Editing a nanobody against a DUF1127 protein

The binder covers a mostly helical surface on the C-terminal part of a DUF1127 domain-containing protein from Starkeya novella. Nonpolar side chains lie there among acidic and other polar ones.

Target sequence: MHTPTTIPPLTPRPAPAAERATERRRVDRENATRLARTYDERLQVMAKDVEHILARQDSVTPDDLATLGWTSAEIVEMSPEALNIVRARATRHAH

Starting nanobody: EVQLVESGGGLVQPGGSLRLSCAASDYISSLDIVGWYRQAPGKGREFVAAIFSSGNIDYADSVKGRFTISRDNSKNTVYLQMNSLRAEDTAVYYCAAVDWGPGHARYWGQGTQVTVSS

Structure prediction before any mutation:
């Protein structure tokens, strides 16, 4: 019950953003936009995280992504594609 | 094509135990992460547990304390020991493994049925 891997916002926000819908109703759009991220947008975020890790280290591991807050479910489901995105970007530029 | 092979599913009474296995069928020299998922009839797939090559382990809250994931160093095989089984654990259990080597591939098994009769 607890790890809704494909349900919108896969982040650990299950702890309710409980703020009454009061002031956010308009919550301001950026919050709504963030919560509505598509799979592709989340994938680009993961790819960027991988690139940031590689900028500081010689390699990247699944634990590095877990340390940044990605859930195990997300890493299993998304990381191969994210790594392929990073590889494709590196091929396109000389580094 | 490379496949993961789950085994160990079956029928069991509430309170019983089962041990599931997940092994690669060919050519995978190591598994960087293995996750177990389950899907009950009419529901979405639910994360159960994962083990990383580092040895780090994660469990869904619903199974913590009852299920144990482990790895057999000799064979690229990951196990899920399921104890104190309940009717709500009835599902098809799938494993997925991620190989971060060249090609960055993810593999899914065909699933093994676990039925806890009550």
């Amino acid at each position: 019950m607890h790890t809704p891997t494909t349900i919108p916002p896969l982040t650990p926000r299950p702890a309710p953003a409980a703020e009454r819908a009061t002031e956010r109703r308009r919550v301001d759009r950026e919050n709504a936009t963030r919560l509505a991220r598509t799979y592709d947008e989340r994938l680009q975020v993961m790819a960027k995280d991988v690139e940031h890790i590689l900028a500081r280290q010689d390699s990247v591991t699944p634990d590095d992504l877990a340390t940044l807050g990605w859930t195990s479910a997300e890493i299993v489901e998304m990381s191969p594609e994210a790594l392929n995105i990073v590889r494709a970007r590196a091929t396109r530029h000389a580094h | 094509e490379v496949q993961l092979v789950e085994s160990g599913g079956g029928l069991v009474q509430p309170g019983g135990s089962l041990r599931l296995s997940c092994a690669a069928s060919d050519y995978i020299s190591s598994l960087d992460i293995v996750g177990w998922y389950r899907q009950a009839p009419g529901k979405g797939r639910e994360f159960v547990a994962a083990i990383f090559s580092s040895g780090n382990i994660d469990y869904a809250d619903s199974v913590k304390g009852r299920f144990t994931i482990s790895r057999d160093n000799s064979k690229n095989t990951v196990y899920l020991q399921m104890n104190s089984l309940r009717a709500e654990d009835t599902a098809v259990y799938y494993c997925a493994a991620v190989d971060w080597g060249p090609g960055h591939a993810r593999y899914w098994g065909q699933g093994t049925q676990v039925t806890v009769s009550s």

Every structure and outcome here is a computed prediction, untested by experiment. Residues are numbered sequentially along each chain, without an antibody numbering scheme.

At the start, the binder's CDR2 loop faces the target's Pro62, Asp63 and Ser72. CDR1 reaches Ile75 and Val76, CDR3 runs from Val60 across to Leu83, and the framework residues Tyr37 and Phe47 meet the target around Ala73. Each variant is compared with the parent sequence, meaning the best design so far.

1. Glutamine in place of Ala50, in CDR2, is predicted to be severely damaging. The alanine only grazes the target's Ser72, and with glutamine the binder cannot be placed reliably. There may be too little room for a longer side chain, so alanine stays.

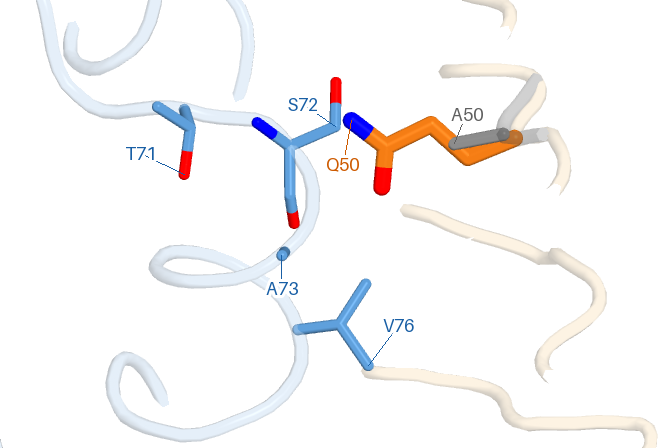
Glutamine in place of Ala50, overlaid on the parent's pose near target Ser72, Ala73 and Val76, with the old side chain gray, the new one orange and target residues blue. Here and below, any dashes link polar atoms that lie close in one sampled model; the discussion ignores those that don't recur across predictions.

2. Glutamine in place of Asp32, in CDR1, is computed to be favorable. Aspartate hardly reaches the target's Pro62, whereas glutamine rests against it. A longer, uncharged side chain probably suits the nonpolar proline ring better. Gln32 enters the parent sequence.

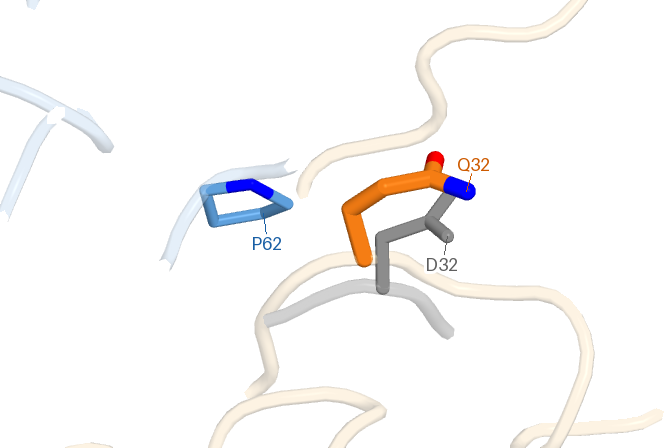
Glutamine in place of Asp32, beside target Pro62.

3. With isoleucine in place of Ala105, in CDR3, predicted binding is far weaker. Alanine skims the target's Pro80, and the variant has no dependable binding position. The branched side chain may crowd the loop, and the edit is dropped.

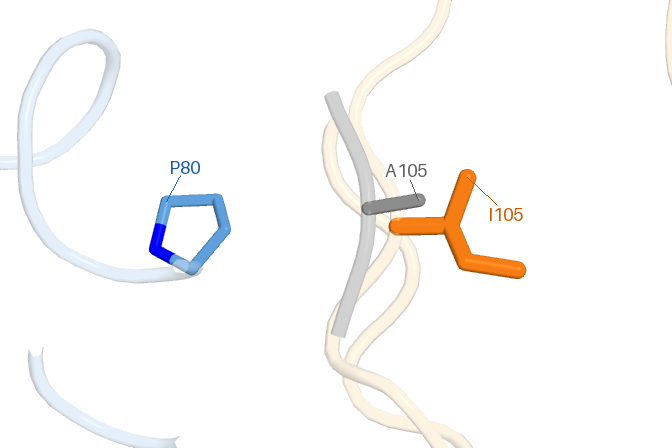
Isoleucine in place of Ala105, overlaid on the parent's pose near target Pro80.

4. Arginine in place of Asn56, in CDR2, is predicted to stabilize the complex. Asparagine's hydrogen bond to the target's Asp63 gives way to contact with Ala66. No salt bridge appears, so the gain may owe more to arginine's reach than to its charge. Arg56 is carried forward.

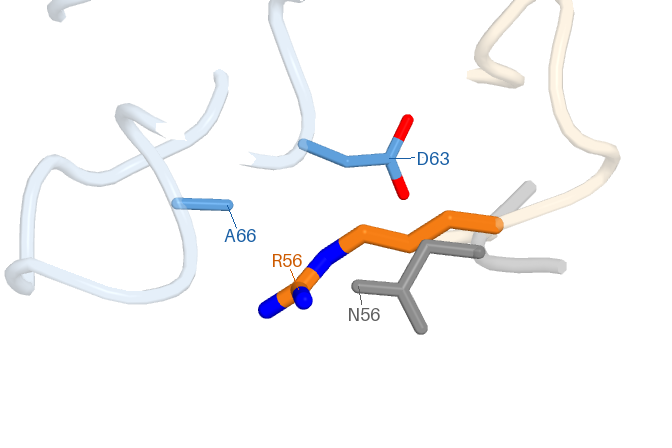
Arginine in place of Asn56, with target Asp63 and Ala66.

5. Serine in place of Ile33, in CDR1, makes a much poorer predicted binder. Isoleucine lies against the target's Pro62, Ile75 and Val76, while the serine variant finds no convincing fit. A small polar group presumably cannot cover this hydrophobic patch. Ile33 remains.

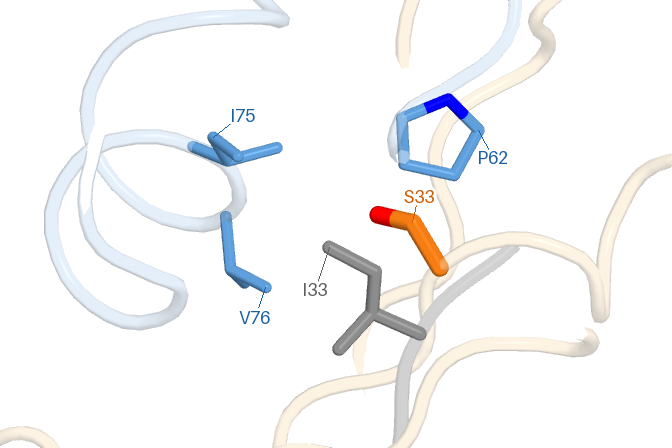
Serine in place of Ile33, with target Pro62, Ile75 and Val76.

6. Arginine in place of Trp100, in CDR3, is predicted to destabilize the complex greatly. Tryptophan nestles among the target's Val60, Thr61, Pro62, Leu65, Ser79 and Leu83, and hydrogen-bonds to Ser79. Arginine makes no lasting contact, and the binder's His104 leaves Asn84 and bonds to the Val60 backbone. This largely nonpolar site seems to need the broad ring, which is retained.

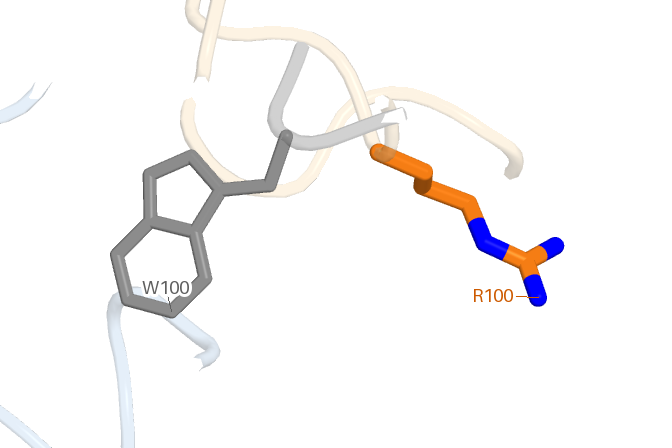
Arginine in place of Trp100, with the earlier binder overlaid on the new pose and no target residue near enough to draw.

7. Glutamine in place of Arg106, in CDR3, is computed to be unfavorable. Arginine leans on the target's Val76 and Glu77, hydrogen-bonds to their backbone and forms a salt bridge with Glu81. Glutamine keeps only the bond to Val76. It apparently offers nothing to offset the lost packing and charge pairing, so the parent sequence stands.

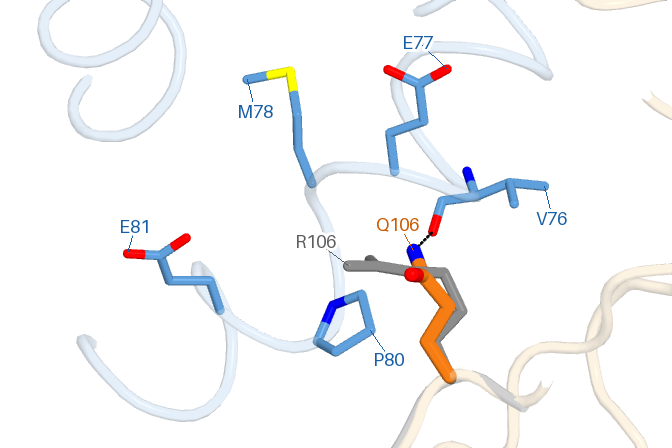
Glutamine in place of Arg106, with target Val76, Glu77 and Glu81.

8. Threonine in place of Ser54 (CDR2), together with aspartate in place of Gly101 (CDR3), gives weaker predicted binding. Threonine preserves serine's hydrogen bond to the target's Asp63 and sits more closely against it. Aspartate, like glycine, only brushes Arg87. These contacts do not explain the decline, and neither edit is kept.

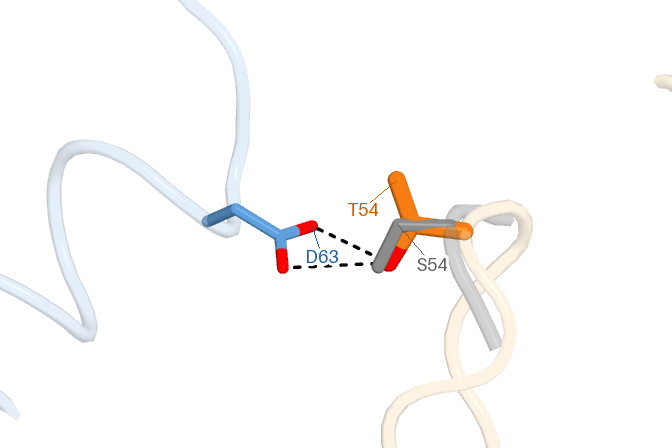
Threonine in place of Ser54, beside target Asp63.

9. The variant with lysine in place of Arg56 and histidine in place of Arg106 is a far poorer predicted binder. The parent's arginines touch the target's Ala66 and the Val76 to Glu81 stretch, respectively, but the variant's placement is too uncertain to assign contacts. Shorter side chains may miss these partners, though the two effects cannot be separated. Both arginines stay.

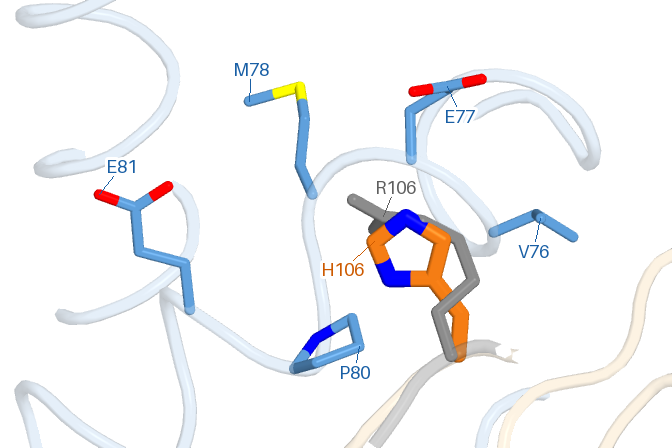
Histidine in place of Arg106, with target Val76, Glu77 and Glu81.

10. Leucine in place of Arg56, paired with glycine in place of Arg106, is predicted to be highly damaging. No trustworthy arrangement of the complex emerges. Glycine has no side chain to lay against the target's Val76, a plausible cost, but leucine may contribute too. The pair is discarded.

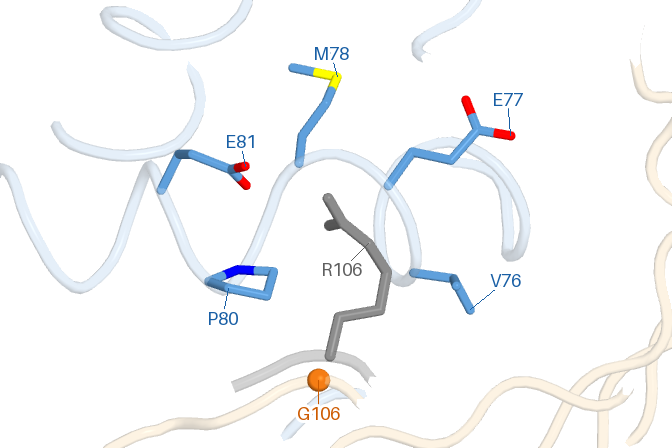
Glycine in place of Arg106, overlaid on the parent's pose near target Val76, Glu77 and Glu81.

11. Lysine in place of Ser54 is predicted to destabilize the complex. Serine's hydrogen bond to the target's Asp63 disappears, leaving glancing contact with Thr61 and Asp63. Opposite charges do not guarantee a salt bridge, and lysine may be too long for this spot. Ser54 is retained.

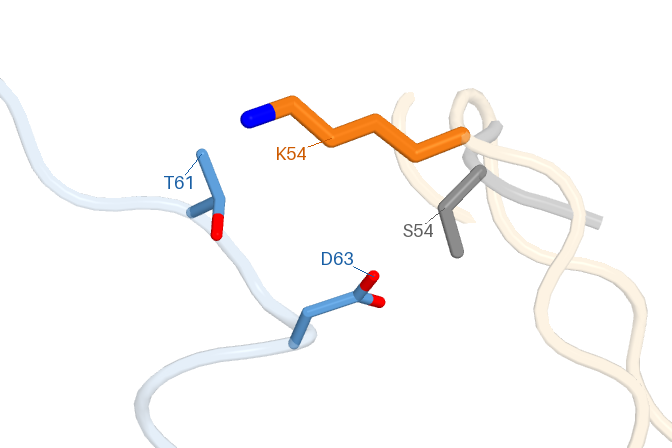
Lysine in place of Ser54, with target Thr61 and Asp63.

12. With valine in place of Asp58 (CDR2) and leucine in place of Pro102 (CDR3), predicted binding is much weaker. Aspartate sits against the target's Ser72 and hydrogen-bonds to it, while proline just reaches Arg87. The variant has no reliable binding mode. Valine's side chain cannot make that bond, and removing proline may loosen the loop, so either could be responsible. Neither is adopted.

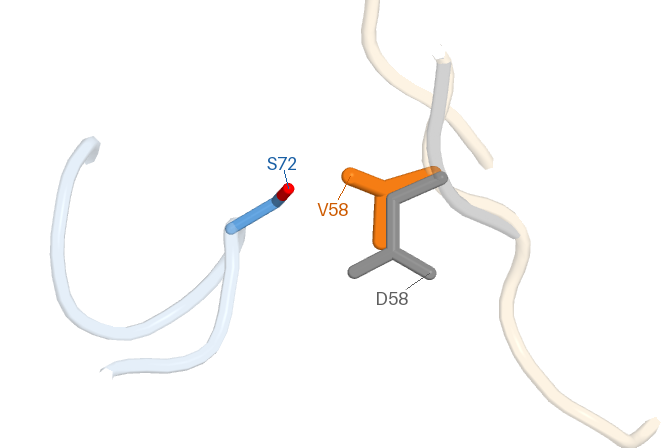
Valine in place of Asp58, overlaid on the parent's pose near target Ser72.

13. Glutamine in place of Gly101 and methionine in place of Ala105, both in CDR3, are together computed to be unfavorable. Like the residues they replace, they make only faint contact with the target's Arg87 and Pro80, respectively. The added bulk brings no new packing, but the contacts give no clear cause for the loss. The parent sequence is unchanged.

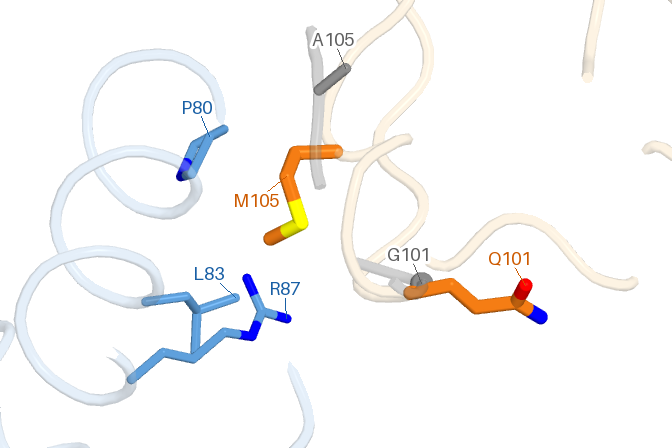
Glutamine in place of Gly101 and methionine in place of Ala105, with target Pro80, Leu83 and Arg87.

14. Phenylalanine in place of Val98, in CDR3, yields a poorer predicted binder. Either residue contacts the target's Val76 and Pro80, but the surroundings shift. The binder's Arg56 gains a salt bridge to Asp63 and a hydrogen bond to Thr67, and its Asp58 bonds to the Ser72 backbone. Meanwhile, its Tyr37 comes away from Val76, its Phe52 from Asp63, and its Trp100 loses the bond to Ser79. The larger ring seems to disturb more than it adds, so valine stays.

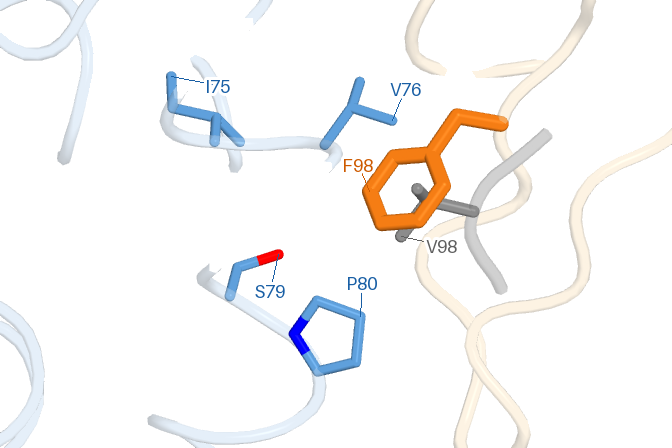
Phenylalanine in place of Val98, with target Ile75, Val76, Ser79 and Pro80.

15. Tyrosine in place of Arg56, combined with serine in place of His104 (CDR3), is predicted to be advantageous. Tyrosine gives up the target's Ala66 and only skims Asp63 and Ser72. Serine keeps histidine's contact with Pro80 and hydrogen bond to Arg87, loses the packing against Leu83 and Asn84, and bonds to Asn84 through its own backbone. The backbone of the binder's Gly101 now bonds to Arg87 as well. A smaller residue may let CDR3 settle closer, although neither edit is tested alone. Both join the parent sequence.

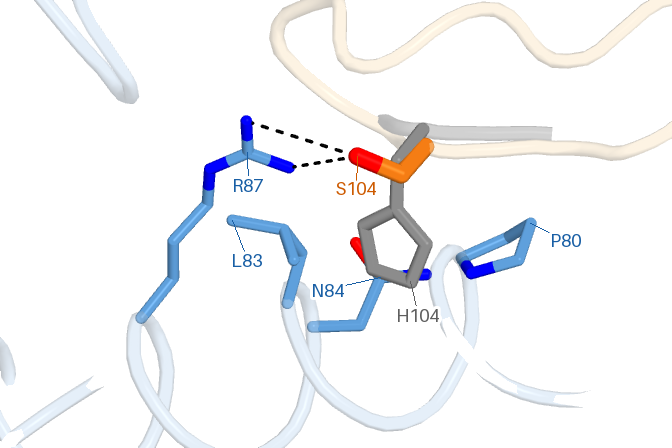
Serine in place of His104, with target Pro80, Leu83, Asn84 and Arg87 and the earlier binder overlaid on the new pose.

16. Lysine in place of Asp58, along with threonine in place of Ser104, is computed to be strongly unfavorable. The parent uses these positions to bond to the target's Ser72, Asn84 and Arg87, and the variant cannot be positioned with confidence. Lysine reverses the charge beside Ser72, while threonine adds a methyl group that may crowd CDR3. Either could matter, and both are dropped.

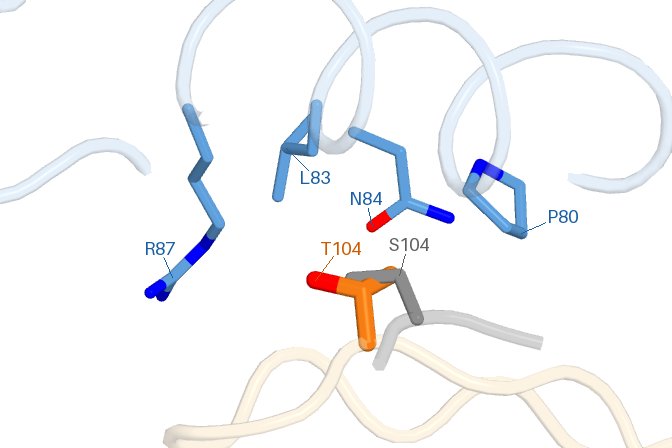
Threonine in place of Ser104, with target Pro80, Asn84 and Arg87.

17. With alanine in place of Gly101 and isoleucine in place of Arg106, predicted binding is stronger. Position 101 loses its backbone bond to the target's Arg87 and now just grazes it. Isoleucine keeps the contact with Val76 but gives up arginine's hydrogen bonds and its contact with Glu77, which the binder's Tyr37 now lies against. Nonpolar packing at Val76 may compensate in a way glutamine could not, though alanine may share the credit. Both edits are carried forward.

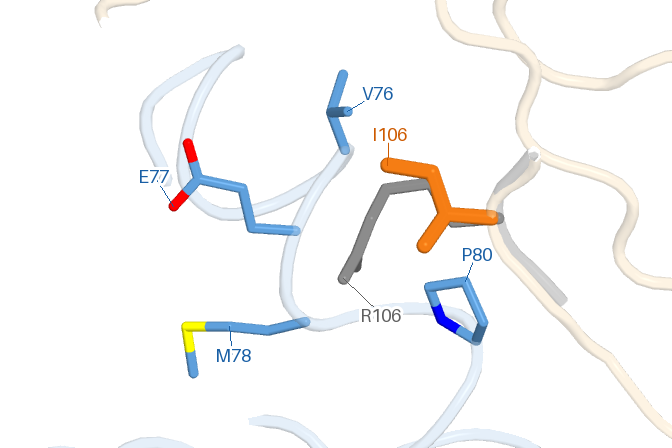
Isoleucine in place of Arg106, with target Val76, Glu77 and Pro80.

18. Tyrosine in place of Ser54, with serine in place of Gly103 (CDR3), is predicted to destabilize the complex severely. Tyrosine rests on the target's Thr61 and forfeits the hydrogen bond to Asp63. Position 103 stays at the fringe of Asn84 and Arg87. The binder's Phe52 gains contact with Ile75, and the backbones of its Ala101 and Pro102 bond to Arg87, evidently without making up the loss. Bulk at 54 is a possible cause, but it is not isolated. Neither edit is kept.

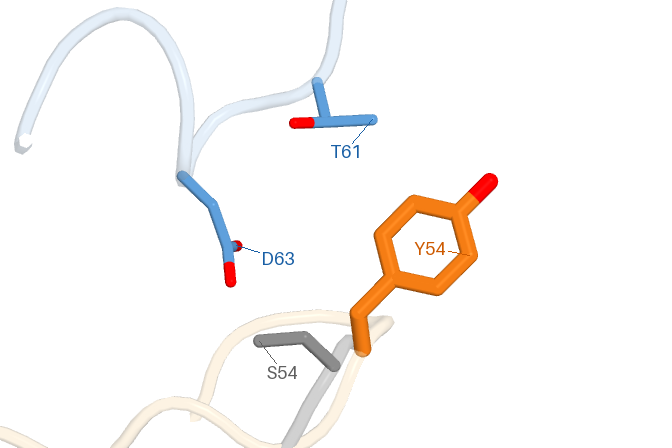
Tyrosine in place of Ser54, with target Thr61 and Asp63.

19. Valine in place of Ile33 is predicted to be tolerated, with essentially no change. Valine still meets the target's Pro62 and Val76, and the binder's Phe52 picks up the contact it loses with Ile75. Unlike serine, a slightly smaller hydrophobic residue seems sufficient. With no clear gain, Ile33 stays.

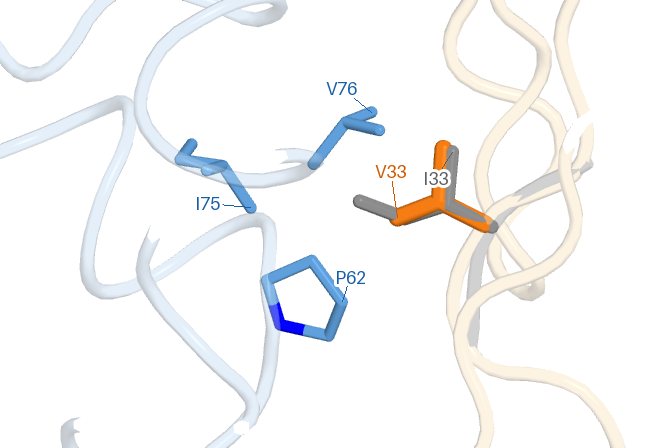
Valine in place of Ile33, with target Pro62, Ile75 and Val76 and the earlier binder overlaid on the new pose.

The best design overall is variant 17, which differs from the start by Gln32, Tyr56, Ala101, Ser104 and Ile106. It is a far better predicted binder than the starting nanobody, and its interface is modelled with confidence.

Final sequence: EVQLVESGGGLVQPGGSLRLSCAASDYISSLQIVGWYRQAPGKGREFVAAIFSSGYIDYADSVKGRFTISRDNSKNTVYLQMNSLRAEDTAVYYCAAVDWAPGSAIYWGQGTQVTVSS

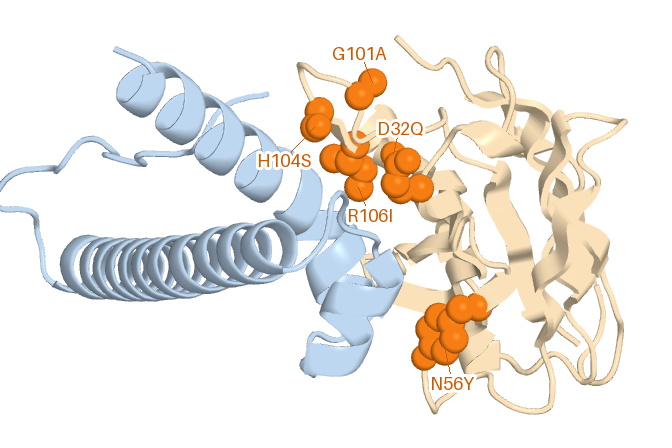
The final complex, with the target pale blue, the binder pale orange and side chains that differ from the start shown as orange spheres.

Against this target, the predictions favor well-fitted nonpolar side chains at the center. The binder's Trp100 supplies a broad ring between the target's Val60 and Leu83, isoleucine or valine at 33 covers Pro62 and Val76, and a compact Val98 meets Val76 and Pro80. The binder's aromatic Tyr37, Phe47 and Phe52 also line the interface, though they are never varied. Uncharged Gln32 is preferred to aspartate beside the target's Pro62.

Around this center, the predictions favor short hydrogen-bonding residues: the binder's Ser54 for Asp63, Asp58 for Ser72, and Ser104 for Asn84 and Arg87. Position 106 does best with a side chain that lies against Val76, either arginine or isoleucine, and position 56 accepts arginine or tyrosine. The evidence for Asp58, Tyr56, Ala101, Ser104 and Ile106 comes only from paired edits.

The predictions argue against extra bulk at binder positions 50, 54, 98 and 105, against serine at 33 or arginine at 100, and against adding a positive charge merely because an acidic target residue is nearby.